# Fitting a nanobody to a STY4534 family ICE replication protein

How does a binder cover exposed aromatic rings when charges of both signs lie among them? Burying the rings is generally favourable, but burying a charge without a partner is costly. This is the problem posed by the strands and loops of our target, a STY4534 family ICE replication protein from Gammaproteobacteria.

Target sequence: MKNQQTQKTYFNLHTTGIGYLNDIREVTPKKGNAFIACRIAALVGDSNDPEYRFFDCNIAGTDTEKLIKRCEPAVKDEKKVLISFVMADLWFDTFTYASDNKYHKKGETGVSLKGRLIRIKSIKIDGELKYSEKAESNNPTE

Starting nanobody: DVQLQASGGGSVQAGGSLRLSCVASQNISAFEVVGWYRQVPGSQRERVALIYKKHPDYAGSVEGRFTISRDNAKNSIYLQMNNLKPEDSAVYYCRAQSDLDYWGQGTQVTVSS

Backbone model:
């Protein structure tokens, strides 16, 4: 119970998953305030034959931002940073393929997935648990 | 605007080695996941080896025999295949992924008993 000024509630359109974290950066848009962004390579499908889904995320909230910043040295060292996460809102941008390949033709539309990273539930770096919400919680019940 | 050209396939006897190369037309470093898949006619394509950033991951059937690598300066992905078996015979495809998803045309590997 560290923040007594919660004034708003939000509708919850949430996506949860596990993925590799990288590309932590500060973004300064032409319009609006600077924010922290990251990239998530989410793991999809059979654990013996995984596929990847890539998300560009804005970081939401002070606690989440602190956790992301704690990961920055490991990301820069190119370590495997695996997070269990909650993303909000989920949207997409489109792009156009510039060349042919086996599955896509030039001019075909692709999709870039986006979300707000609102919560990190755990962090493993090179297979070692470095953070877990339950292990980190000593907050009083409000 | 990225093209992948796979090469280095061929015919070898069982126990032999081959080295596959995949050359990208542009900066391969922009892709978070690169790797190799293979396909036998009449079957689904299967993962052989992937690299997420610099971390390789192998299908169980090839682990210990195959080594994947990437050389961002040369825009290239490699697959060193040792101790080849007849069941490794397939067309091998390289792939580069981010928001963009590109595949090479493939290179045939044939391993005879």
């Amino acid at each position: 119970m560290k923040n007594q000024q919660t004034q708003k509630t939000y509708f919850n359109l949430h996506t949860t998953g596990i993925g590799y974290l990288n590309d932590i950066r500060e973004v300064t848009p032409k319009k609006g305030n600077a924010f922290i962004a990251c990239r998530i390579a989410a793991l999809v499908g059979d654990s013996n034959d995984p596929e990847y889904r890539f998300f560009d995320c804005n970081i939401a909230g002070t606690d989440t931002e602190k956790l992301i910043k704690r990961c920055e040295p490991a990301v820069k060292d190119e370590k495997k940073v695996l997070i269990s996460f909650v993303m909000a809102d989920l949207w997409f941008d489109t792009f156009t393929y510039a060349s042919d390949n086996k599955y896509h033709k030039k001019g075909e539309t692709g999709v870039s997935l986006k979300g707000r990273l609102i919560r990190i539930k755990s962090i493993k770096i090179d297979g070692e648990l470095k953070y877990s919400e339950k292990a980190e919680s000593n907050n009083p019940t409000e | 605007d990225v093209q992948l050209q796979a090469s280095g396939g061929g015919s070898v006897q069982a126990g032999g080695s081959l080295r596959l190369s995949c050359v990208a037309s542009q900066n391969i470093s922009a892709f978070e996941v690169v790797g190799w898949y293979r396909q036998v006619p009449g079957s689904q394509r299967e993962r052989v080896a992937l690299i997420y950033k610099k971390h390789p991951d192998y299908a169980g059937s090839v682990e210990g025999r195959f080594t994947i690598s990437r050389d961002n300066a040369k825009n290239s992905i490699y697959l060193q295949m040792n101790n080849l078996k007849p069941e490794d015979s397939a067309v091998y495809y390289c792939r580069a992924q981010s928001d963009l998803d590109y595949w090479g045309q493939g290179t045939q590997v044939t391993v005879s008993s």

Every structure here, and every gain, loss or tie in binding, is a computational estimate rather than a measurement. Each candidate carries substitutions in the template, the best nanobody so far, and is compared with it. Numbering runs sequentially along each chain and follows no antibody scheme.

## Q97E + D99N

Is Q97E + D99N predicted to bind more tightly or more loosely than the template?

Prediction: More loosely. In CDR3, Glu97 lies against target Phe54 as glutamine did. Asn99 hydrogen-bonds to target Asp56 but lacks the aspartate's salt bridge to target Arg39, and the bridge from binder Arg95 to target Glu51 also disappears. These lost charge pairs probably outweigh new contacts elsewhere. The template stays.

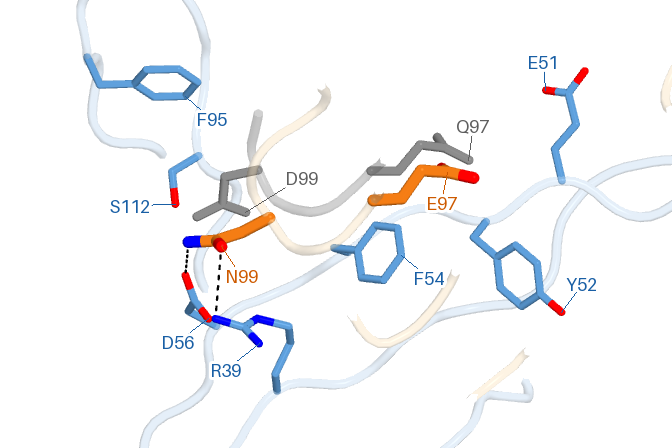
Q97E + D99N near target Arg39, Phe54 and Asp56, with old side chains gray, new ones orange and target residues blue. Each close-up shows one of several predicted models, with close polar atoms joined by dashes; the discussion ignores those that don't recur across predictions.

## V33Y + D99W

Is predicted binding diminished by V33Y + D99W?

Prediction: Yes, greatly, and no reliable binding arrangement emerges. In the template, CDR1's Val33 nestles against target Tyr52 and Phe54, while Asp99 pairs with target Arg39. Large rings may crowd either spot, and tryptophan has no charge to offer. Neither is kept.

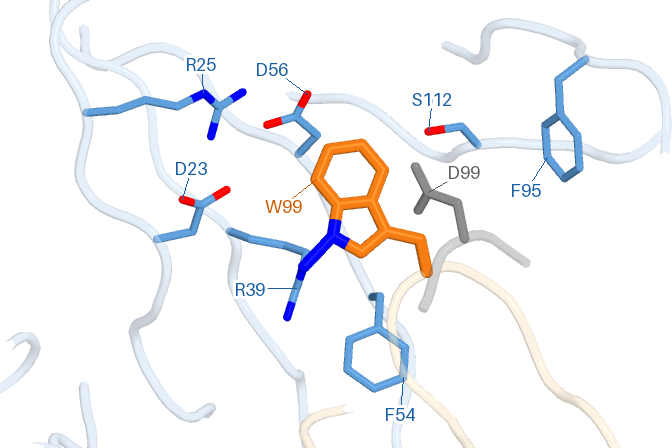
D99W beside target Arg39, Phe54 and Phe95.

## S98R + D101Y

Should S98R + D101Y be considered a downgrade?

Prediction: Yes, a large one. In CDR3, Arg98 only grazes target Arg39 and Phe54, much as serine did, but brings like charge near that arginine. Tyr101 hydrogen-bonds to target Glu51 and the backbone of target Tyr52, where aspartate had no lasting partner. The binder shifts, and its Asp99 leaves target Ser112. Added contacts evidently need not mean a better fit, and the template stands.

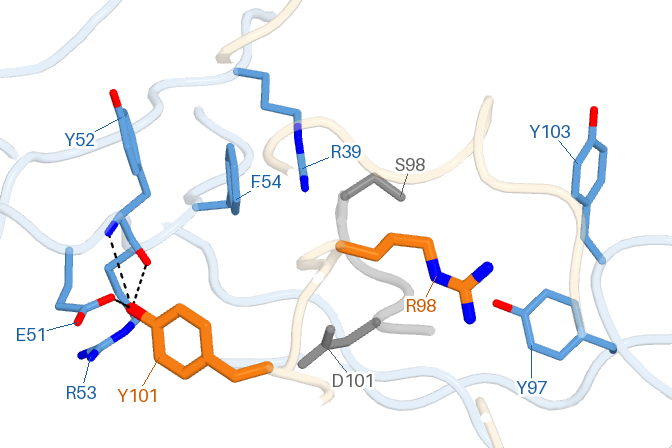
S98R + D101Y with target Arg39, Glu51, Tyr52 and Phe54.

## Y52L + D99N

Would Y52L + D99N be expected to bind better or worse than the template?

Prediction: Worse. In CDR2, Leu52 keeps the tyrosine's packing against target Tyr20, Ala41 and Tyr52, but cannot hydrogen-bond to target Asn22. Asn99 touches target Phe95 and Val111, yet trades the salt bridge with target Arg39 for a hydrogen bond. Either polar loss could matter, and both substitutions are dropped.

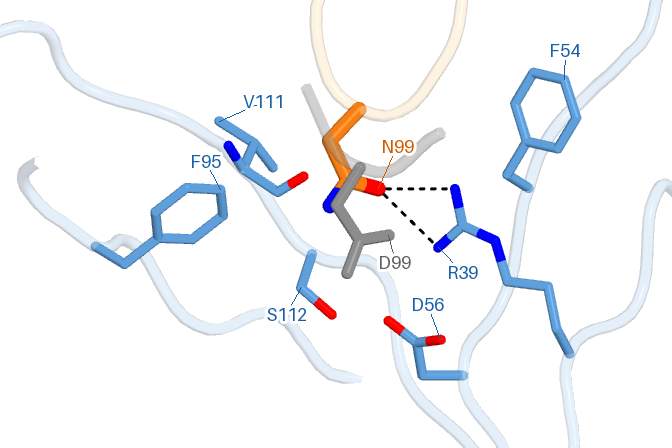
D99N among target Arg39, Phe95 and Val111.

## H55N + D99S

How does H55N + D99S affect the computed favourability of binding?

Prediction: It falls steeply, leaving no trustworthy model of the complex. The template's His55, in CDR2, hydrogen-bonds to the backbone of target Glu78 and rests against target Lys79 and Lys80. Asparagine offers that loop less surface, while Ser99 removes the charge facing target Arg39. The template is unchanged.

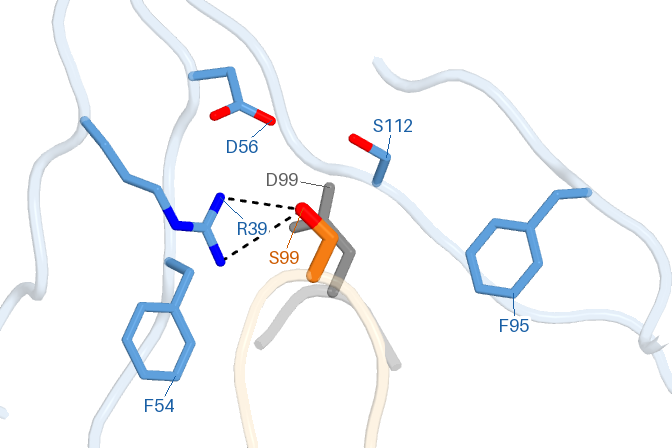
D99S near target Arg39, Asp56 and Ser112.

## R95T

Does R95T bring about stronger predicted binding?

Prediction: No, binding weakens. Arg95, at the base of CDR3, forms a salt bridge with target Glu51. Short, neutral threonine finds no lasting partner, and binder Gln97 also loses target Phe54. The arginine's reach and charge both seem useful, and it stays.

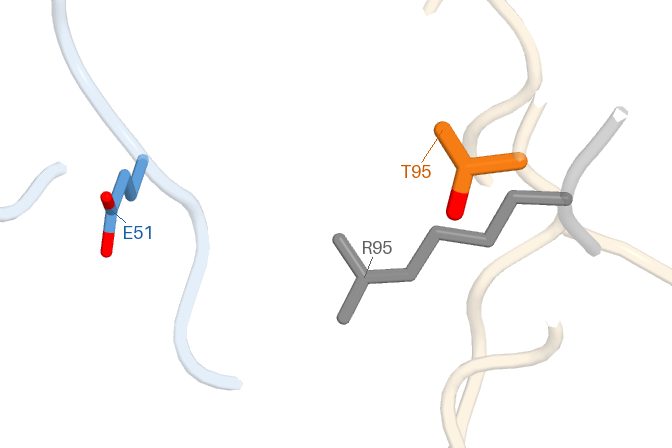
R95T and target Glu51.

## E32Q

Does the modelled E32Q variant hold the target more tightly or more loosely?

Prediction: Far more loosely, with no dependable placement. CDR1's Glu32 lies against target Arg39 and Phe54 and forms a salt bridge with that arginine. Glutamine has nearly the same shape, which points to the missing charge. Glu32 is retained.

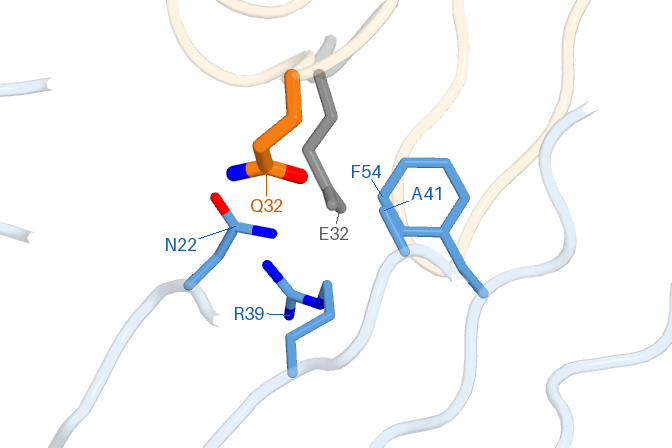
E32Q beside target Arg39 and Phe54.

## E32R + Y52F

Does E32R + Y52F diminish the expected binding?

Prediction: Yes, severely, and the binder's position becomes uncertain. Arg32 would face target Arg39 with like charge in place of a salt bridge. Phe52 lacks the hydroxyl that reaches target Asn22. Repulsion is plausible, though the two effects cannot be separated. Both are discarded.

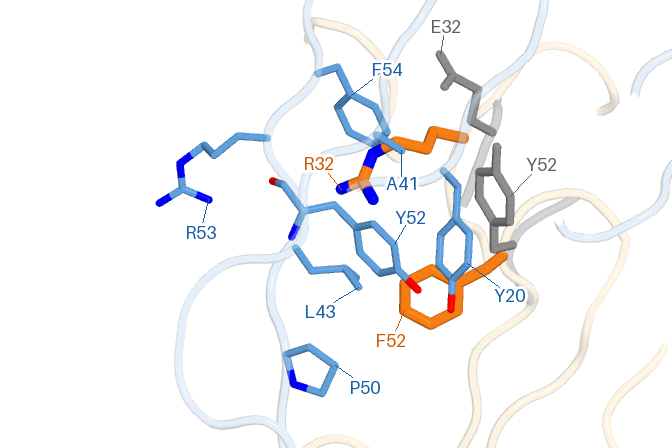
E32R + Y52F laid onto the template's pose, near target Tyr20, Tyr52 and Phe54.

## D99S

Is D99S alone a step down from the template?

Prediction: Yes. Ser99 hydrogen-bonds to target Arg39 but gives up the salt bridge and the contact with target Ser112. Aspartate seems worth keeping despite the like charge of nearby target Asp56, and it stays. This loss is milder than with H55N + D99S, suggesting that Asn55 did harm of its own.

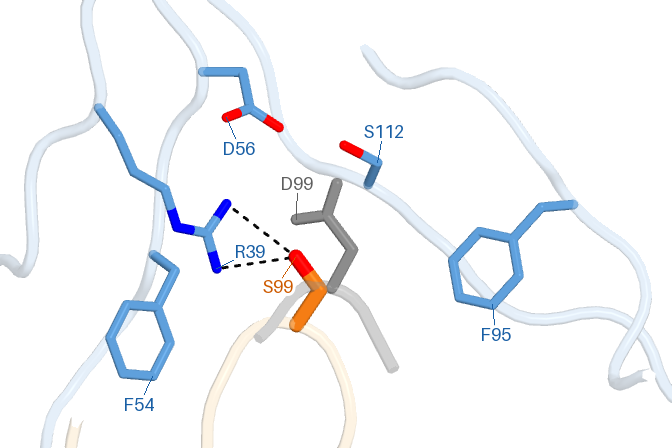
D99S with target Arg39, Asp56 and Ser112.

## S98L

Would S98L make a better or worse predicted binder?

Prediction: Much worse, with no convincing docked arrangement. Ser98 only brushes target Arg39 and Phe54, so lost contacts hardly explain this. Since the Arg98 candidate also fared badly, bulk here may crowd the interface or distort CDR3. Serine remains.

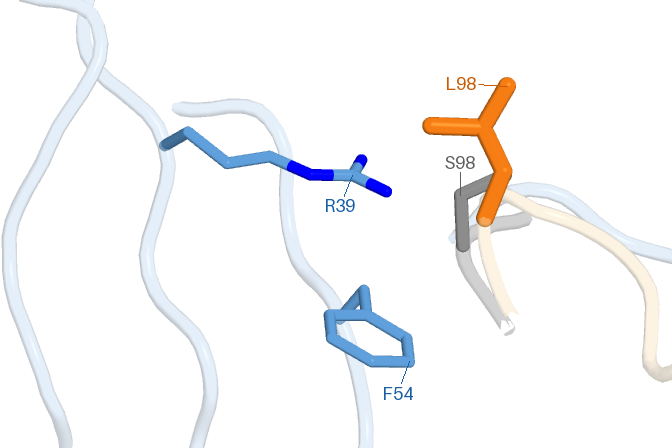
S98L laid onto the template's pose beside target Arg39 and Phe54.

## E32M + K54F

What does E32M + K54F do to the estimated favourability of binding?

Prediction: It goes down. Met32 touches target Asn22 and Phe54 but abandons target Arg39. In CDR2, the binder's new Phe54 meets target Glu78 as lysine did, and binder Lys53 gains a salt bridge there. The lost charge at 32 is again a likely cost, though the milder drop than with E32Q suggests partial compensation. The template holds.

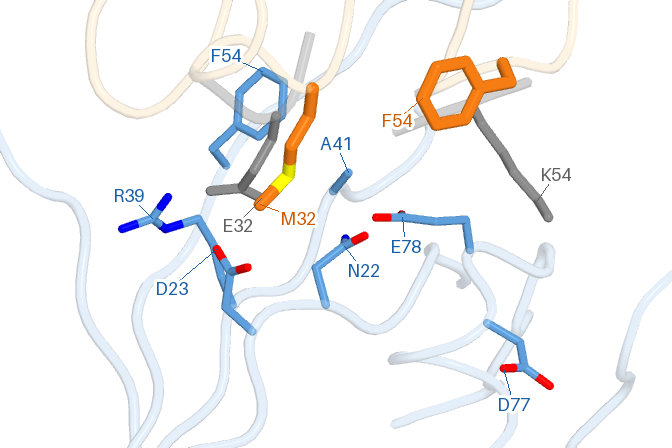
E32M + K54F with target Asn22, Arg39, Phe54 and Glu78.

## Y52F + D101N

Is stronger binding expected from Y52F + D101N?

Prediction: No, it weakens sharply. Phe52 still meets target Tyr20 and Ala41, but loses target Tyr52 and the hydrogen bond to target Asn22. Binder residue 101 has no persistent contact before or after. Every replacement of binder Tyr52 accompanies a loss, though none is tested alone. Neither substitution is adopted.

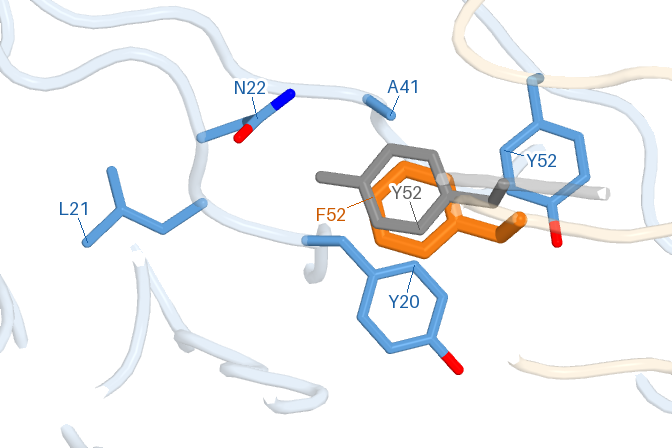
Y52F among target Tyr20, Asn22, Ala41 and Tyr52.

## H55W

Is H55W predicted to bind more tightly or more loosely than the template?

Prediction: More tightly. Trp55 gives up the histidine's hydrogen bond to the backbone of target Glu78 and instead lies against target Glu78, Lys79 and Lys80. Its broad ring probably covers the hydrocarbon stems of these charged residues better, consistent with the poor showing of the smaller Asn55. This candidate becomes the template.

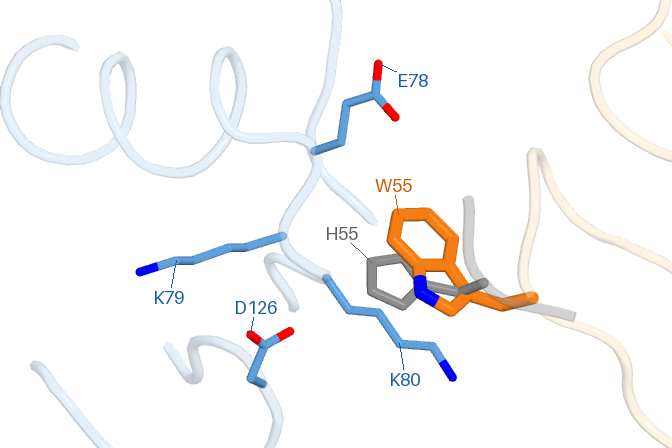
H55W beside target Glu78, Lys79 and Lys80.

## Y58F + Y102S

Is modelled binding diminished by Y58F + Y102S?

Prediction: No, it is enhanced. Position 58, in CDR2, makes no sustained contact with either ring. In CDR3, Tyr102 hydrogen-bonds to target Glu108, whereas Ser102 merely skims target Asn101. The binder resettles, and its N-terminal Asp1 gains hydrogen bonds to target Ser99 and the backbone of target Ala98. Removing bulk may permit this, but neither substitution can be credited alone. Both join Trp55 in the template.

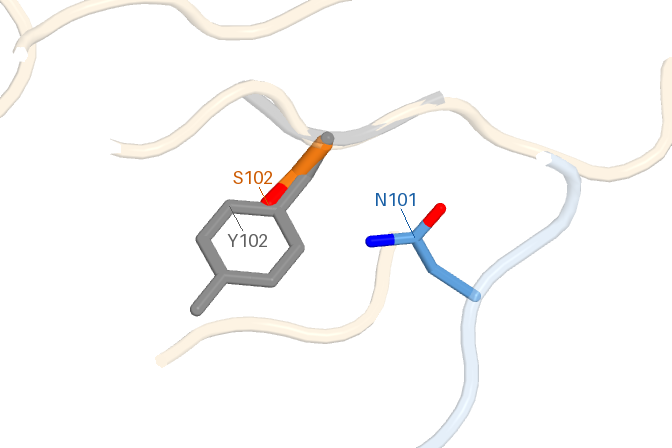
Y102S near target Asn101, with the earlier binder laid onto the new pose.

## D99N + L100V

Should D99N + L100V count as a downgrade?

Prediction: Yes, a major one. Asn99 leaves target Arg39 and Ser112 for target Phe54 and Leu113. The template's Leu100, in CDR3, lies against target Phe95 and Tyr97, but shorter valine holds neither. The binder shifts and its Asp1 contacts vanish. Losing a charge pair and hydrophobic packing together probably explains the drop, and the template is kept.

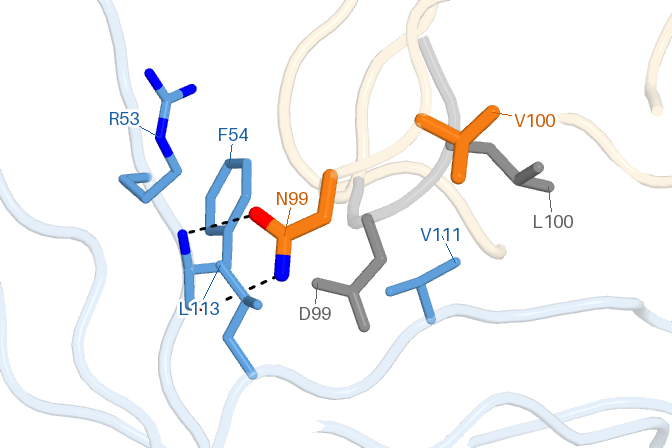
D99N + L100V near target Phe54 and Leu113, with the earlier binder laid onto the new pose.

## The resulting design

The best design carries H55W + Y58F + Y102S. It is predicted to bind far better than the starting nanobody, and its interface is modelled with confidence.

Final sequence: DVQLQASGGGSVQAGGSLRLSCVASQNISAFEVVGWYRQVPGSQRERVALIYKKWPDFAGSVEGRFTISRDNAKNSIYLQMNNLKPEDSAVYYCRAQSDLDSWGQGTQVTVSS

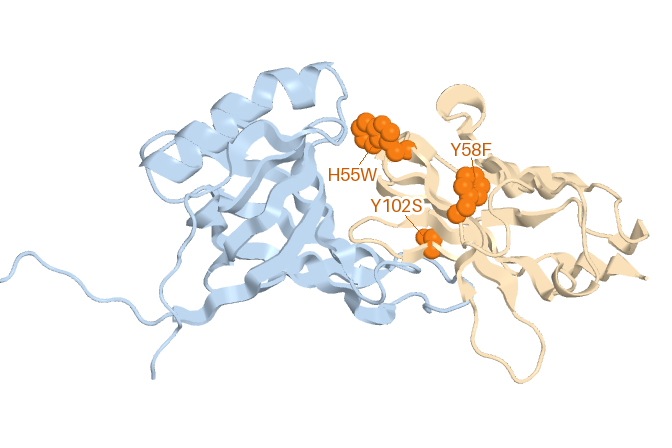
The final complex, with the target pale blue, the binder pale orange and side chains that differ from the start as orange spheres.

## What this target wants

The predictions favour matched charges around a patch of aromatic packing. Binder Glu32 and Asp99 should stay acidic to pair with target Arg39, and Arg95 should stay long and positive for target Glu51. Single substitutions support each of these choices. Binder Arg47 and Lys54 also form salt bridges, with target Asp49 and Glu78, though their contributions are not isolated.

A broad ring at binder position 55 suits the target's Glu78 to Lys80 loop. On less direct evidence, the models favour compact Val33 against target Tyr52 and Phe54, tyrosine at 52 against target Tyr20, Ala41 and Tyr52, and Leu100 against target Phe95 and Tyr97. Phe58 and Ser102 are favoured as a pair.

The predictions argue against bulk at binder position 98, against neutralising the partners of target Arg39, and against trading a salt bridge for a neutral hydrogen bond.